The target was the toxin component of a bacterial HicA family toxin-antitoxin system.

Target sequence: MSKWDKLLTRICALQKDIRFDELCKVLESYGYEMKTPKSGSSHCTFRKSGCRPITIPKHEPIKKVYVEMVKQIVESEAINDENLS

Starting antibody Fv, with heavy (HC) and light (LC) chains each numbered sequentially: VH: QVQLVQSGAEVKKPGSSVKVSCKASGYTFTDNQINWVRQAPGQGLEYLGIILPRVDYTNYNEKFKGRVTITADKSTSTAYMELSSLRSEDTAVYYCARENIPVLRLDEDIYVWGQGTMVTVSS VL: DVVMTQSPLSLPVTLGQPASISCRSSQSHLDDDGAADLYWFQQRPGQSPRRLIYQVSYRDSGVPDRFSGSGSGTDFTLKISRVEAEDVGVYYCMQEFLFINTFGQGTKLEIK

In silico complex, binder last:
């Protein structure tokens, strides 16, 4: 499995060691734009047209609820890709 | 059809507790984000807290921290809100409301309110 | 601690005329381009609330196109282009941020 496939697998398994920068990369790969946080901001917000904004605190360890949000995006986009074929 | 059905009205004495149920149907229970909100007579809406049943995540309005407990039973698709140490100021209609957990399908994100549960606290 | 301030709190309107309701957030982290979910709810007399608008400007299914939302940062507006009799009720803005919901005080819309 690629390093990328392993990351998606870890997220979908809700692993406790997911880093903030790893969640950012996944969200950006699914078309979310990170809003540039102000200096000292404790969170980042991700926007995608037609989707709810996703706000994630930067402080690690990342709580399971935020990993779950990204997992739902990963799983939803996989379903959409199958429907588009 | 997504539906939230709440338990019936209650009359309570000061210092007691109340537990309101909210049974969800018409949607996968663990895809719900369930909010609890109250409305005192003639007043506005006031947030109490939230539960995400999939991960058993709760968050509470700080005003009610220590008095409010929100739980869910996945096997019955039911959320519960318990408020303890009741005062006359807690007299209100208590609502549950749901939306999808934050996911991509905005056109399928149905925001639904329960019918409300009147809780009267009187001495 | 977010405070949502609505204006006006009471809004008498003539049938067929426009109405506008303002909502302001006190929260400084909304200065990150207003990333929080901003909702508008309608509560008709004796009923549970109903969502009208989500994410500032998107209408819920079944909401008439005379309702529109706009705004950014900390300042948001609900507009009704032509008020109808069934629009009587109380309107609430709400912000969702990090799983915390904060309601405005409500705006009571009445036909004069």
């Amino acid at each position: 499995m690629s390093k990328w496939d392993k990351l998606l697998t870890r997220i979908c398994a809700l692993q406790k060691d997911i880093r903030f920068d790893e969640l950012c990369k996944v969200l950006e790969s699914y078309g979310y734009e990170m809003k540039t946080p102000k200096s000292g901001s404790s969170h980042c917000t991700f926007r995608k047209s037609g989707c709810r904004p996703i706000t994630i605190p930067k402080h690690e360890p990342i709580k399971k609820v935020y990993v779950e949000m990204v997992k739902q995006i990963v799983e939803s986009e996989a379903i959409n890709d199958e429907n588009l074929s | 059809q997504v539906q939230l059905v709440q338990s019936g009205a209650e009359v309570k004495k000061p210092g007691s507790s109340v537990k309101v149920s909210c049974k969800a149907s018409g949607y996968t229970f663990t895809d719900n984000q369930i909010n609890w909100v109250r409305q005192a007579p003639g007043q506005g809406l006031e947030y109490l807290g939230i539960i995400l049943p999939r991960v058993d995540y709760t968050n509470y309005n700080e005003k009610f921290k220590g008095r409010v407990t929100i739980t869910a039973d996945k096997s019955t698709s039911t959320a519960y809100m318990e408020l303890s140490s009741l005062r006359s100021e807690d007299t209100a209609v208590y609502y549950c409301a749901r939306e999808n957990i934050p996911v991509l399908r905005l056109d399928e994100d149905i925001y639904v309110w329960g019918q409300g549960t009147m809780v009267t606290v009187s001495s | 601690d977010v405070v949502m301030t609505q204006s006006p709190l009471s809004l008498p309107v003539t049938l067929g005329q426009p109405a506008s309701i303002s909502c302001r957030s006190s929260q400084s982290h909304l200065d990150d381009d207003g990333a929080a979910d901003l909702y508008w709810f309608q509560q008709r007399p004796g009923q549970s609330p109903r969502r009208l608008i989500y994410q500032v400007s998107y209408r819920d299914s079944g909401v008439p196109d005379r309702f529109s939302g706009s705004g950014s940062g900390t300042d948001f507006t609900l507009k009704i282009s032509r008020v109808e009799a069934e629009d009587v009720g109380v309107y609430y803005c709400m912000q969702e941020f990090l799983f915390i919901n904060t309601f405005g005080q409500g705006t009571k819309l009445e036909i004069k």

Nothing here was measured experimentally; all structures and effects on binding were computational predictions.

## Mutant 1: HC Y57→V / HC L106→Y

In the starting antibody, HC Y57 of CDR-H2 rested against the target's helical V65, while HC L106 of CDR-H3 lay along target loop residues G50, C51 and R52. Predicted affinity was lower with the two mutations, and neither was kept. The mutant could not be placed reliably on the target, so its contacts offered no way to apportion the loss.

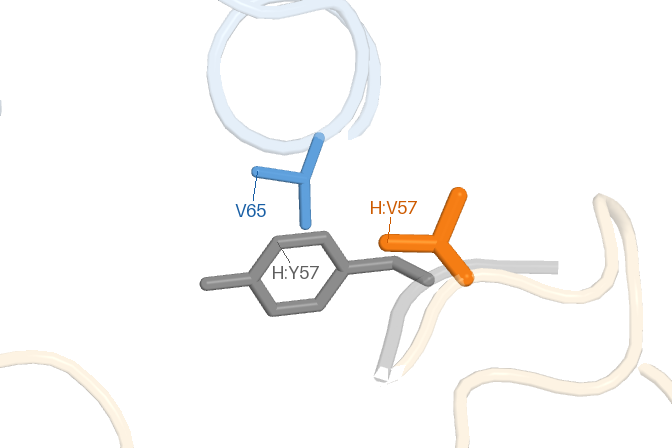
HC Y57→V near target V65, overlaid on the earlier pose, with the old side chain gray, the new one orange and the target blue. Dashes in these pictures mark polar contacts in a single prediction; a bond that most other predictions lack is treated as absent in the text.

## Mutant 2: HC E99→W

HC E99, in CDR-H3, formed a salt bridge with target R52. Replacing it with tryptophan left predicted affinity about the same, and the starting antibody remained the current lead. The indole found no lasting contact with the target, which suggested that this particular salt bridge was dispensable, perhaps because LC D37 and LC E96 also paired with the arginine.

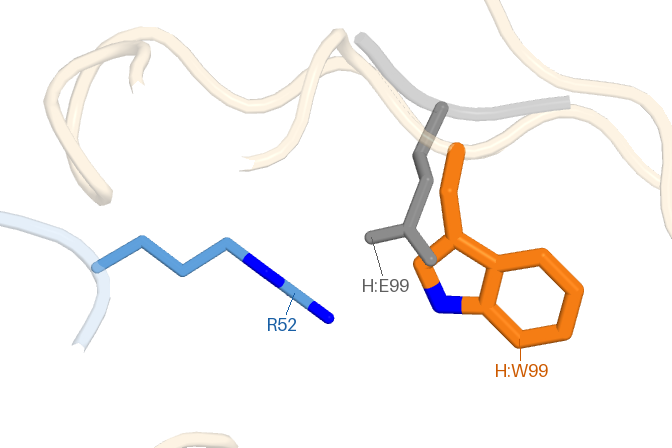
HC E99→W beside target R52.

## Mutant 3: LC F99→D

The ring of LC F99, in CDR-L3, sat against V65, Y66 and M69 on the target helix. The aspartate mutant was predicted to bind far more weakly and was discarded. No dependable binding geometry emerged, but a short, charged side chain would plausibly leave this nonpolar patch uncovered and be costly to remove from water.

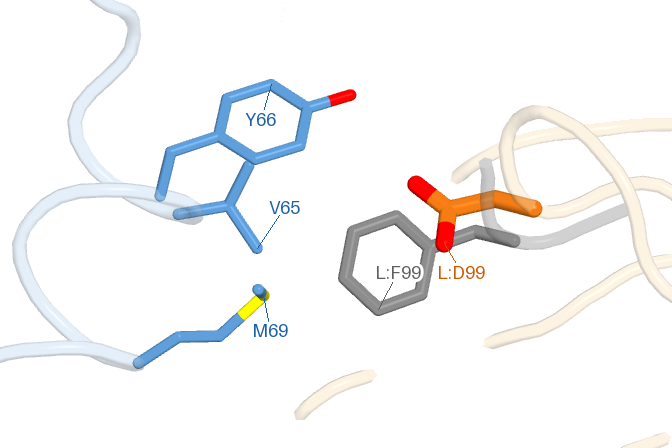
LC F99→D, superimposed on the earlier pose, with target V65, Y66 and M69.

## Mutant 4: HC L104→K

HC L104 of CDR-H3 touched target C51, I73 and E77. The calculation favored lysine here, and this mutant became the current lead. The lysine, however, held no persistent contact with the target, not even a salt bridge to E77. The contacts therefore did not explain the gain.

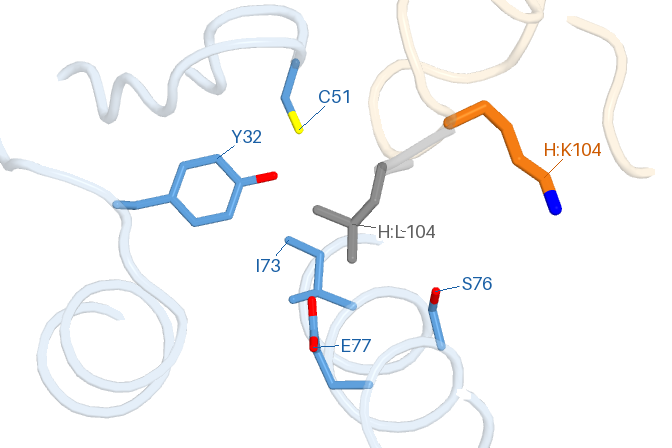
HC L104→K among target Y32, C51, I73, S76 and E77.

## Mutant 5: HC R54→S / LC L98→P

HC R54 of CDR-H2 lay against target E68 and Q72, forming a salt bridge with the former. LC L98 of CDR-L3 covered target strand residues T55 and P57. The double mutant was predicted to bind more weakly than the current lead. Serine hydrogen-bonded to target Q72, proline reached only T55, and neighboring HC V55 lost its hold on target K64 and V65. Either the missing charge pair or the reduced packing could have been responsible.

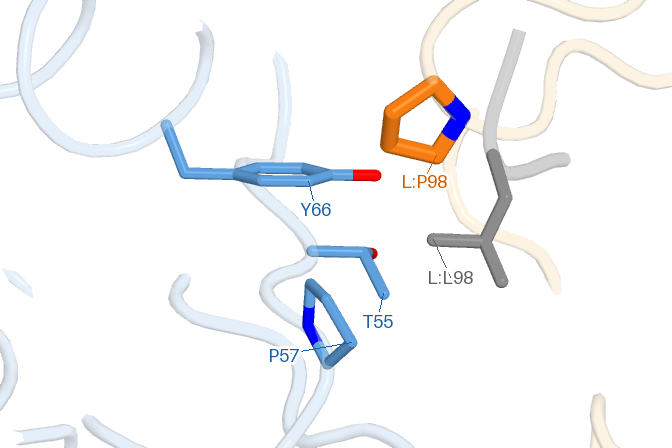
LC L98→P facing target T55, P57 and Y66.

## Mutant 6: HC P102→L

Within CDR-H3, HC P102 contacted target R52 and M69. Leucine made little difference to predicted affinity and was not adopted. It leaned on target Q72 instead, and the loop exchanged contacts: HC K104 gained a backbone hydrogen bond to target R52 as HC N100 lost one, while HC V103 left target M69. These gains and losses may have roughly cancelled.

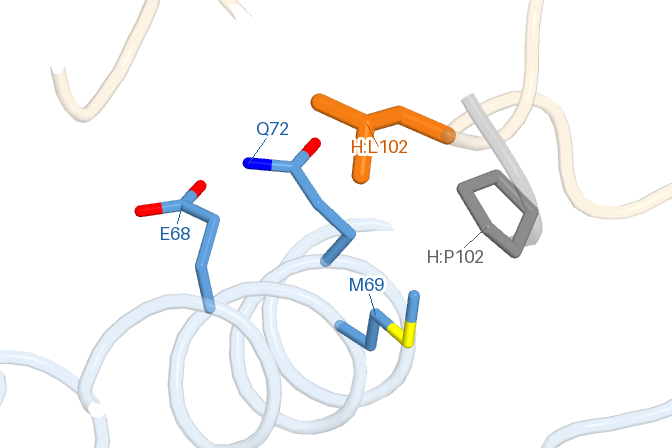
HC P102→L near target E68, M69 and Q72, with the earlier binder fitted to the new pose.

## Mutant 7: HC I101→F / LC D37→N

HC I101 of CDR-H3 only grazed target R52 and Q72, whereas LC D37 of CDR-L1 made a salt bridge with R52. Predicted affinity was higher, and both mutations joined HC K104 in the current lead.

The phenylalanine settled against V65, E68 and M69 of the target helix, and HC K104 gained a backbone hydrogen bond with target R52. LC N37 scarcely reached that arginine, and LC E96 also lost its salt bridge to it. New aromatic packing plausibly outweighed the lost charge pairs, although this mutant alone could not separate the two mutations.

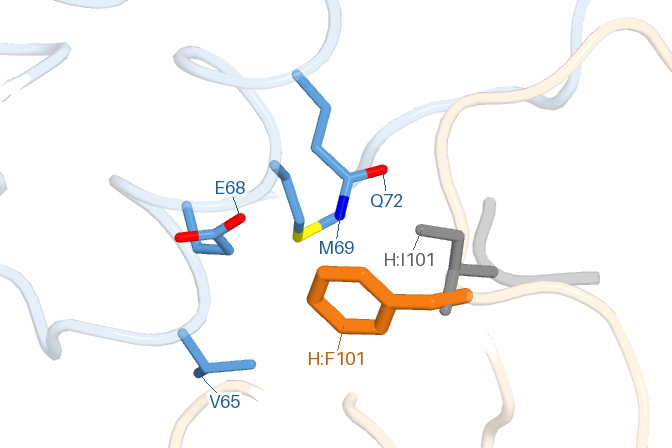
HC I101→F with target V65, E68, M69 and Q72.

## Mutant 8: LC L98→W

In the current lead, LC L98 fitted against target T55, P57 and Y66. Tryptophan was strongly disfavored by the calculation, so leucine stayed. The indole touched target H43 and P57 but gave up T55 and Y66. Across the interface, HC F101 lost target V65 and HC K104 lost its backbone bond to target R52, suggesting that the bulky ring disturbed the seating of both chains.

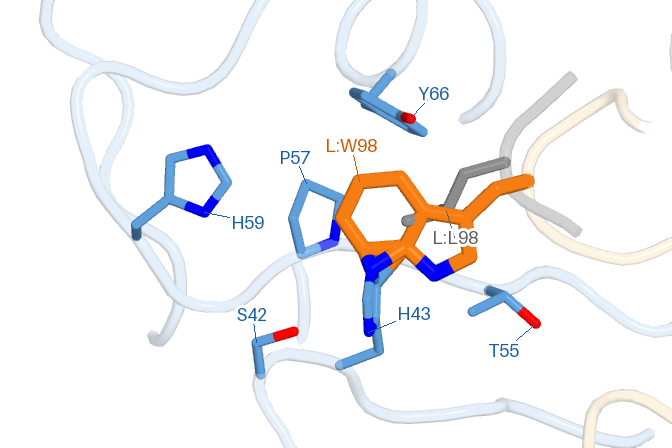
LC L98→W amid target residues including H43, T55, P57 and Y66.

## Mutant 9: HC L52→V / HC K104→L

HC L52 of CDR-H2 made only glancing contact with target V65, and HC K104 engaged target R52 backbone to backbone. The mutant was predicted to bind more tightly and became the current lead, returning HC position 104 to its starting residue.

Valine now packed against target V65, while leucine kept the backbone bond and added contact with target Q72. Closer packing at either site could have helped. Since lysine had been favored over leucine in mutant 4, the preference at HC 104 may have depended on its surroundings, or the valine may have supplied the gain.

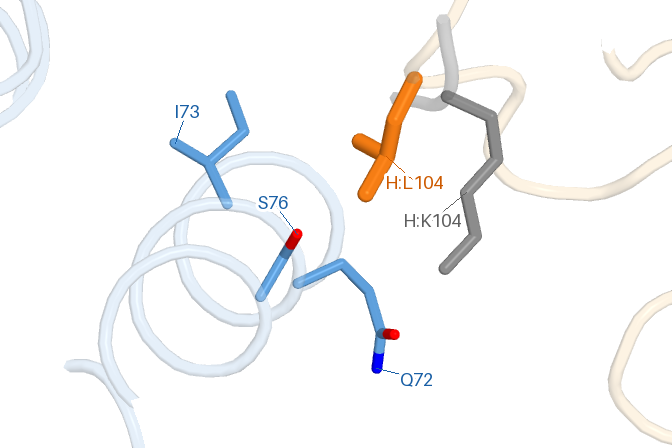
HC K104→L alongside target Q72, I73 and S76.

## Mutant 10: LC N37→D / LC F99→L

LC N37 now hydrogen-bonded to target R52, and LC F99 still covered target V65, Y66 and M69. Predicted affinity was essentially unchanged by the pair, and the current lead stood. Aspartate restored the salt bridge, leucine touched the same residues as the ring had, and LC L98 gained a backbone hydrogen bond to target Y66. Taken with mutant 3, this suggested that LC 99 needed nonpolar character more than aromaticity, though the two mutations might have offset each other.

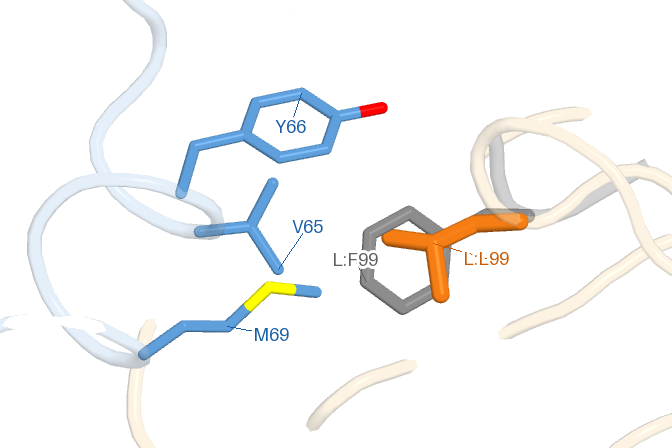
LC F99→L against target V65, Y66 and M69.

## Mutant 11: HC F101→L

HC F101 spanned target V65, E68 and M69. With leucine in its place, predicted affinity was much lower, and phenylalanine was retained. Like the original isoleucine, leucine merely brushed target R52 and Q72. HC L104 also lost both its backbone bond to R52 and its contact with Q72. This single mutation isolated the value of the ring, whose broad face probably both covered the helix and held CDR-H3 in position.

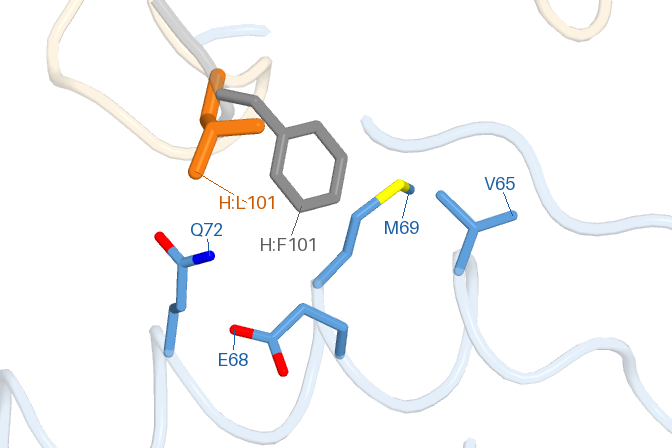
HC F101→L beside target V65, E68, M69 and Q72.

## Mutant 12: HC R54→L / HC V55→D

HC R54 paired with the charge of target E68, and adjacent HC V55 nestled against target K64, V65 and E68. The calculation disfavored the combined mutations, and they were dropped. Leucine still touched E68 but could form no salt bridge, while aspartate packed only against K64 and brought its carboxylate close to E68. Exchanging attraction for repulsion at this target glutamate was a likely cause.

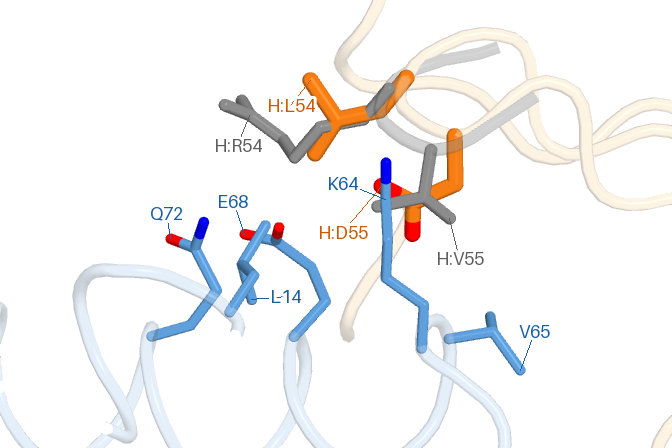
HC R54→L / HC V55→D with target L14, K64, V65, E68 and Q72.

## Mutant 13: HC V52→Y / LC L98→V

HC V52 contacted target V65, and LC L98 bridged target T55, P57 and Y66. This mutant was predicted to bind much more weakly than the current lead. Tyrosine traded V65 for packing on target E68 and a hydrogen bond to Q72; the new LC valine touched target H43, T55 and P57 but missed Y66. The hydrogen bond from LC N37 to target R52 also disappeared. One side chain may have been too large and the other too short, but their effects were not separated.

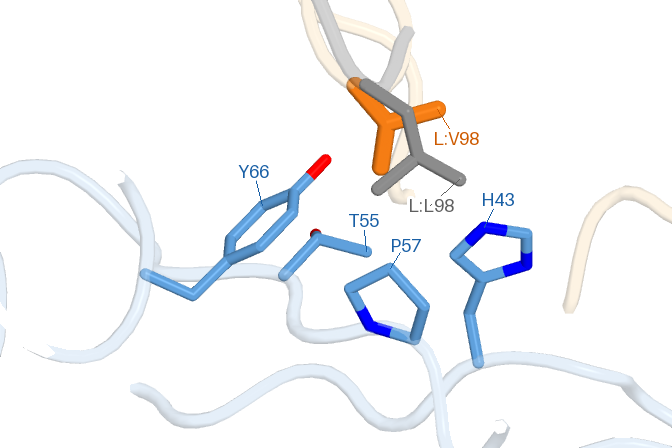
LC L98→V near target H43, T55, P57 and Y66.

## Mutant 14: LC H29→N / LC L30→Q

In CDR-L1, LC H29 just reached target H43, and LC L30 had no regular partner on the target. The calculation showed no clear preference, and the current lead was kept. Asparagine skimmed target K38, and glutamine skimmed K38 and H43. Such marginal contacts probably contributed little either way.

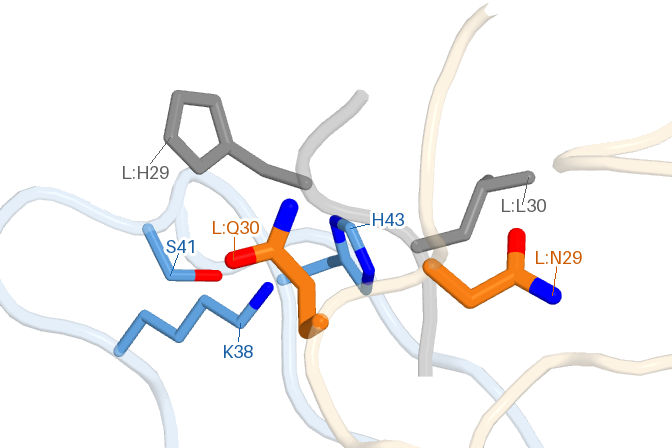
LC H29→N / LC L30→Q near target K38, S41 and H43, with the earlier binder fitted to the new pose.

## Mutant 15: HC N32→G / LC H29→P

HC N32 of CDR-H1 made no sustained contact with the target, and LC H29 lay at the fringe of target H43. Predicted affinity was lower, and neither mutation was carried forward. Neither new residue engaged the target steadily, but CDR-H3 contacts shifted: HC P102 and L104 left target Q72 as HC F101 gained it, and HC V103 left target R52. Glycine loosens a backbone and proline restricts it, so an indirect change in loop shape was plausible.

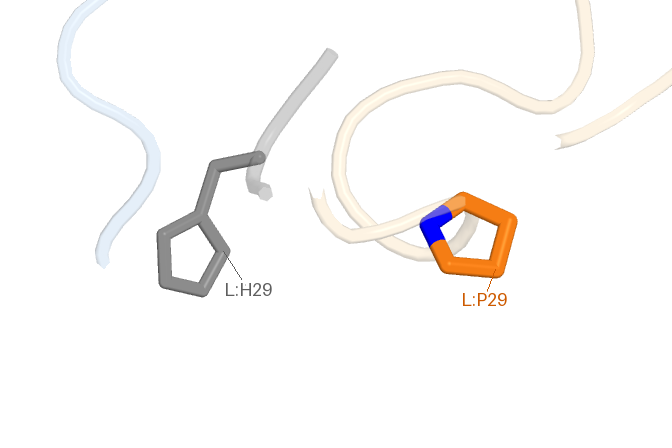
LC H29→P, with the earlier binder fitted to the new pose and no target residue near enough to show.

## Mutant 16: LC D31→H / LC D32→S

Of these CDR-L1 aspartates, LC D31 had no stable target contact in the current lead, while LC D32 rested on target loop residue P37. The mutant was predicted to bind about as tightly and was not taken up. Histidine remained unengaged and serine preserved the contact with P37, suggesting that neither negative charge was essential.

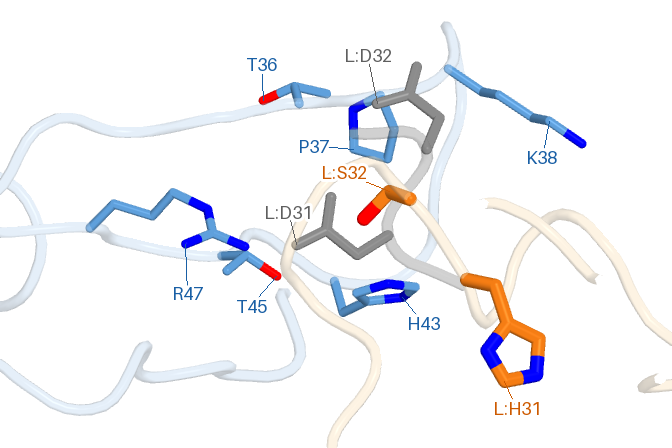
LC D31→H / LC D32→S near target residues including T36, P37 and K38.

## Mutant 17: HC R54→W / LC D31→G

HC R54 both packed against target E68 and formed a salt bridge with it; LC D31 lacked a consistent partner. The pair was heavily disfavored by the calculation and was set aside. Tryptophan kept the packing but offered E68 only a hydrogen bond, and glycine lightly touched target P37 and K38. HC V103 and LC N37 both lost contact with target R52. The missing charge pair was a likely contributor, though added flexibility in CDR-L1 could not be excluded.

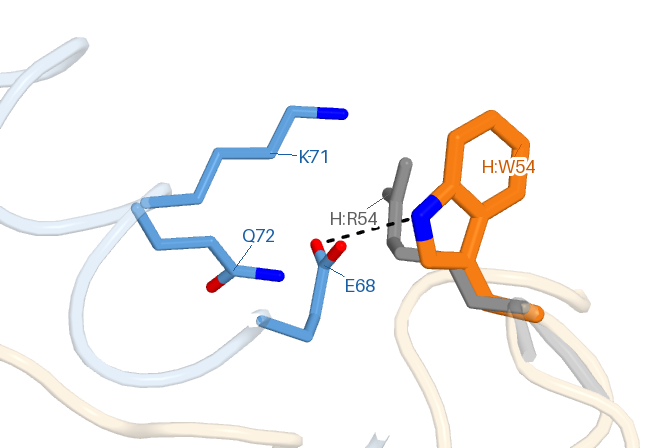
HC R54→W with target E68, K71 and Q72.

## What the predictions favored

The best design was mutant 9, which differed from the starting antibody by HC L52→V / HC I101→F / LC D37→N. It was predicted to bind far more tightly than the start, through a confidently modelled interface.

Final sequence: VH: QVQLVQSGAEVKKPGSSVKVSCKASGYTFTDNQINWVRQAPGQGLEYLGIIVPRVDYTNYNEKFKGRVTITADKSTSTAYMELSSLRSEDTAVYYCARENFPVLRLDEDIYVWGQGTMVTVSS VL: DVVMTQSPLSLPVTLGQPASISCRSSQSHLDDDGAANLYWFQQRPGQSPRRLIYQVSYRDSGVPDRFSGSGSGTDFTLKISRVEAEDVGVYYCMQEFLFINTFGQGTKLEIK

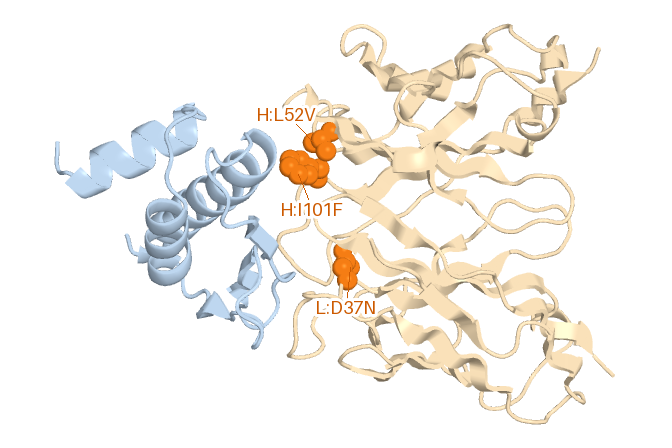
The final complex, with the target pale blue, the binder pale orange and side chains that differ from the start as orange spheres.

The predictions chiefly favored well-fitted nonpolar cover for target V65, Y66 and M69. Single mutations gave the clearest guidance: phenylalanine over leucine at HC 101, leucine over bulky tryptophan at LC 98, where the target's strand met its helix, and a hydrophobic residue over aspartate at LC 99. Paired mutations pointed less firmly to compact valines at HC 52 and 55, and to arginine at HC 54 opposite target E68. Every mutant lacking that arginine was disfavored, although each carried a second mutation.

At target R52, the favored design combined a backbone hydrogen bond from HC L104, hydrogen bonds from LC N37 and Y39, and salt bridges from HC E99 and D109, though individual charge pairs appeared expendable. The CDR-L1 edge, from LC 29 to 32, tolerated several polar replacements without gain. The calculations argued against acidic side chains facing the target's nonpolar patch or E68, against excess bulk at LC 98 and, more tentatively, against introducing glycine or proline into the binding loops.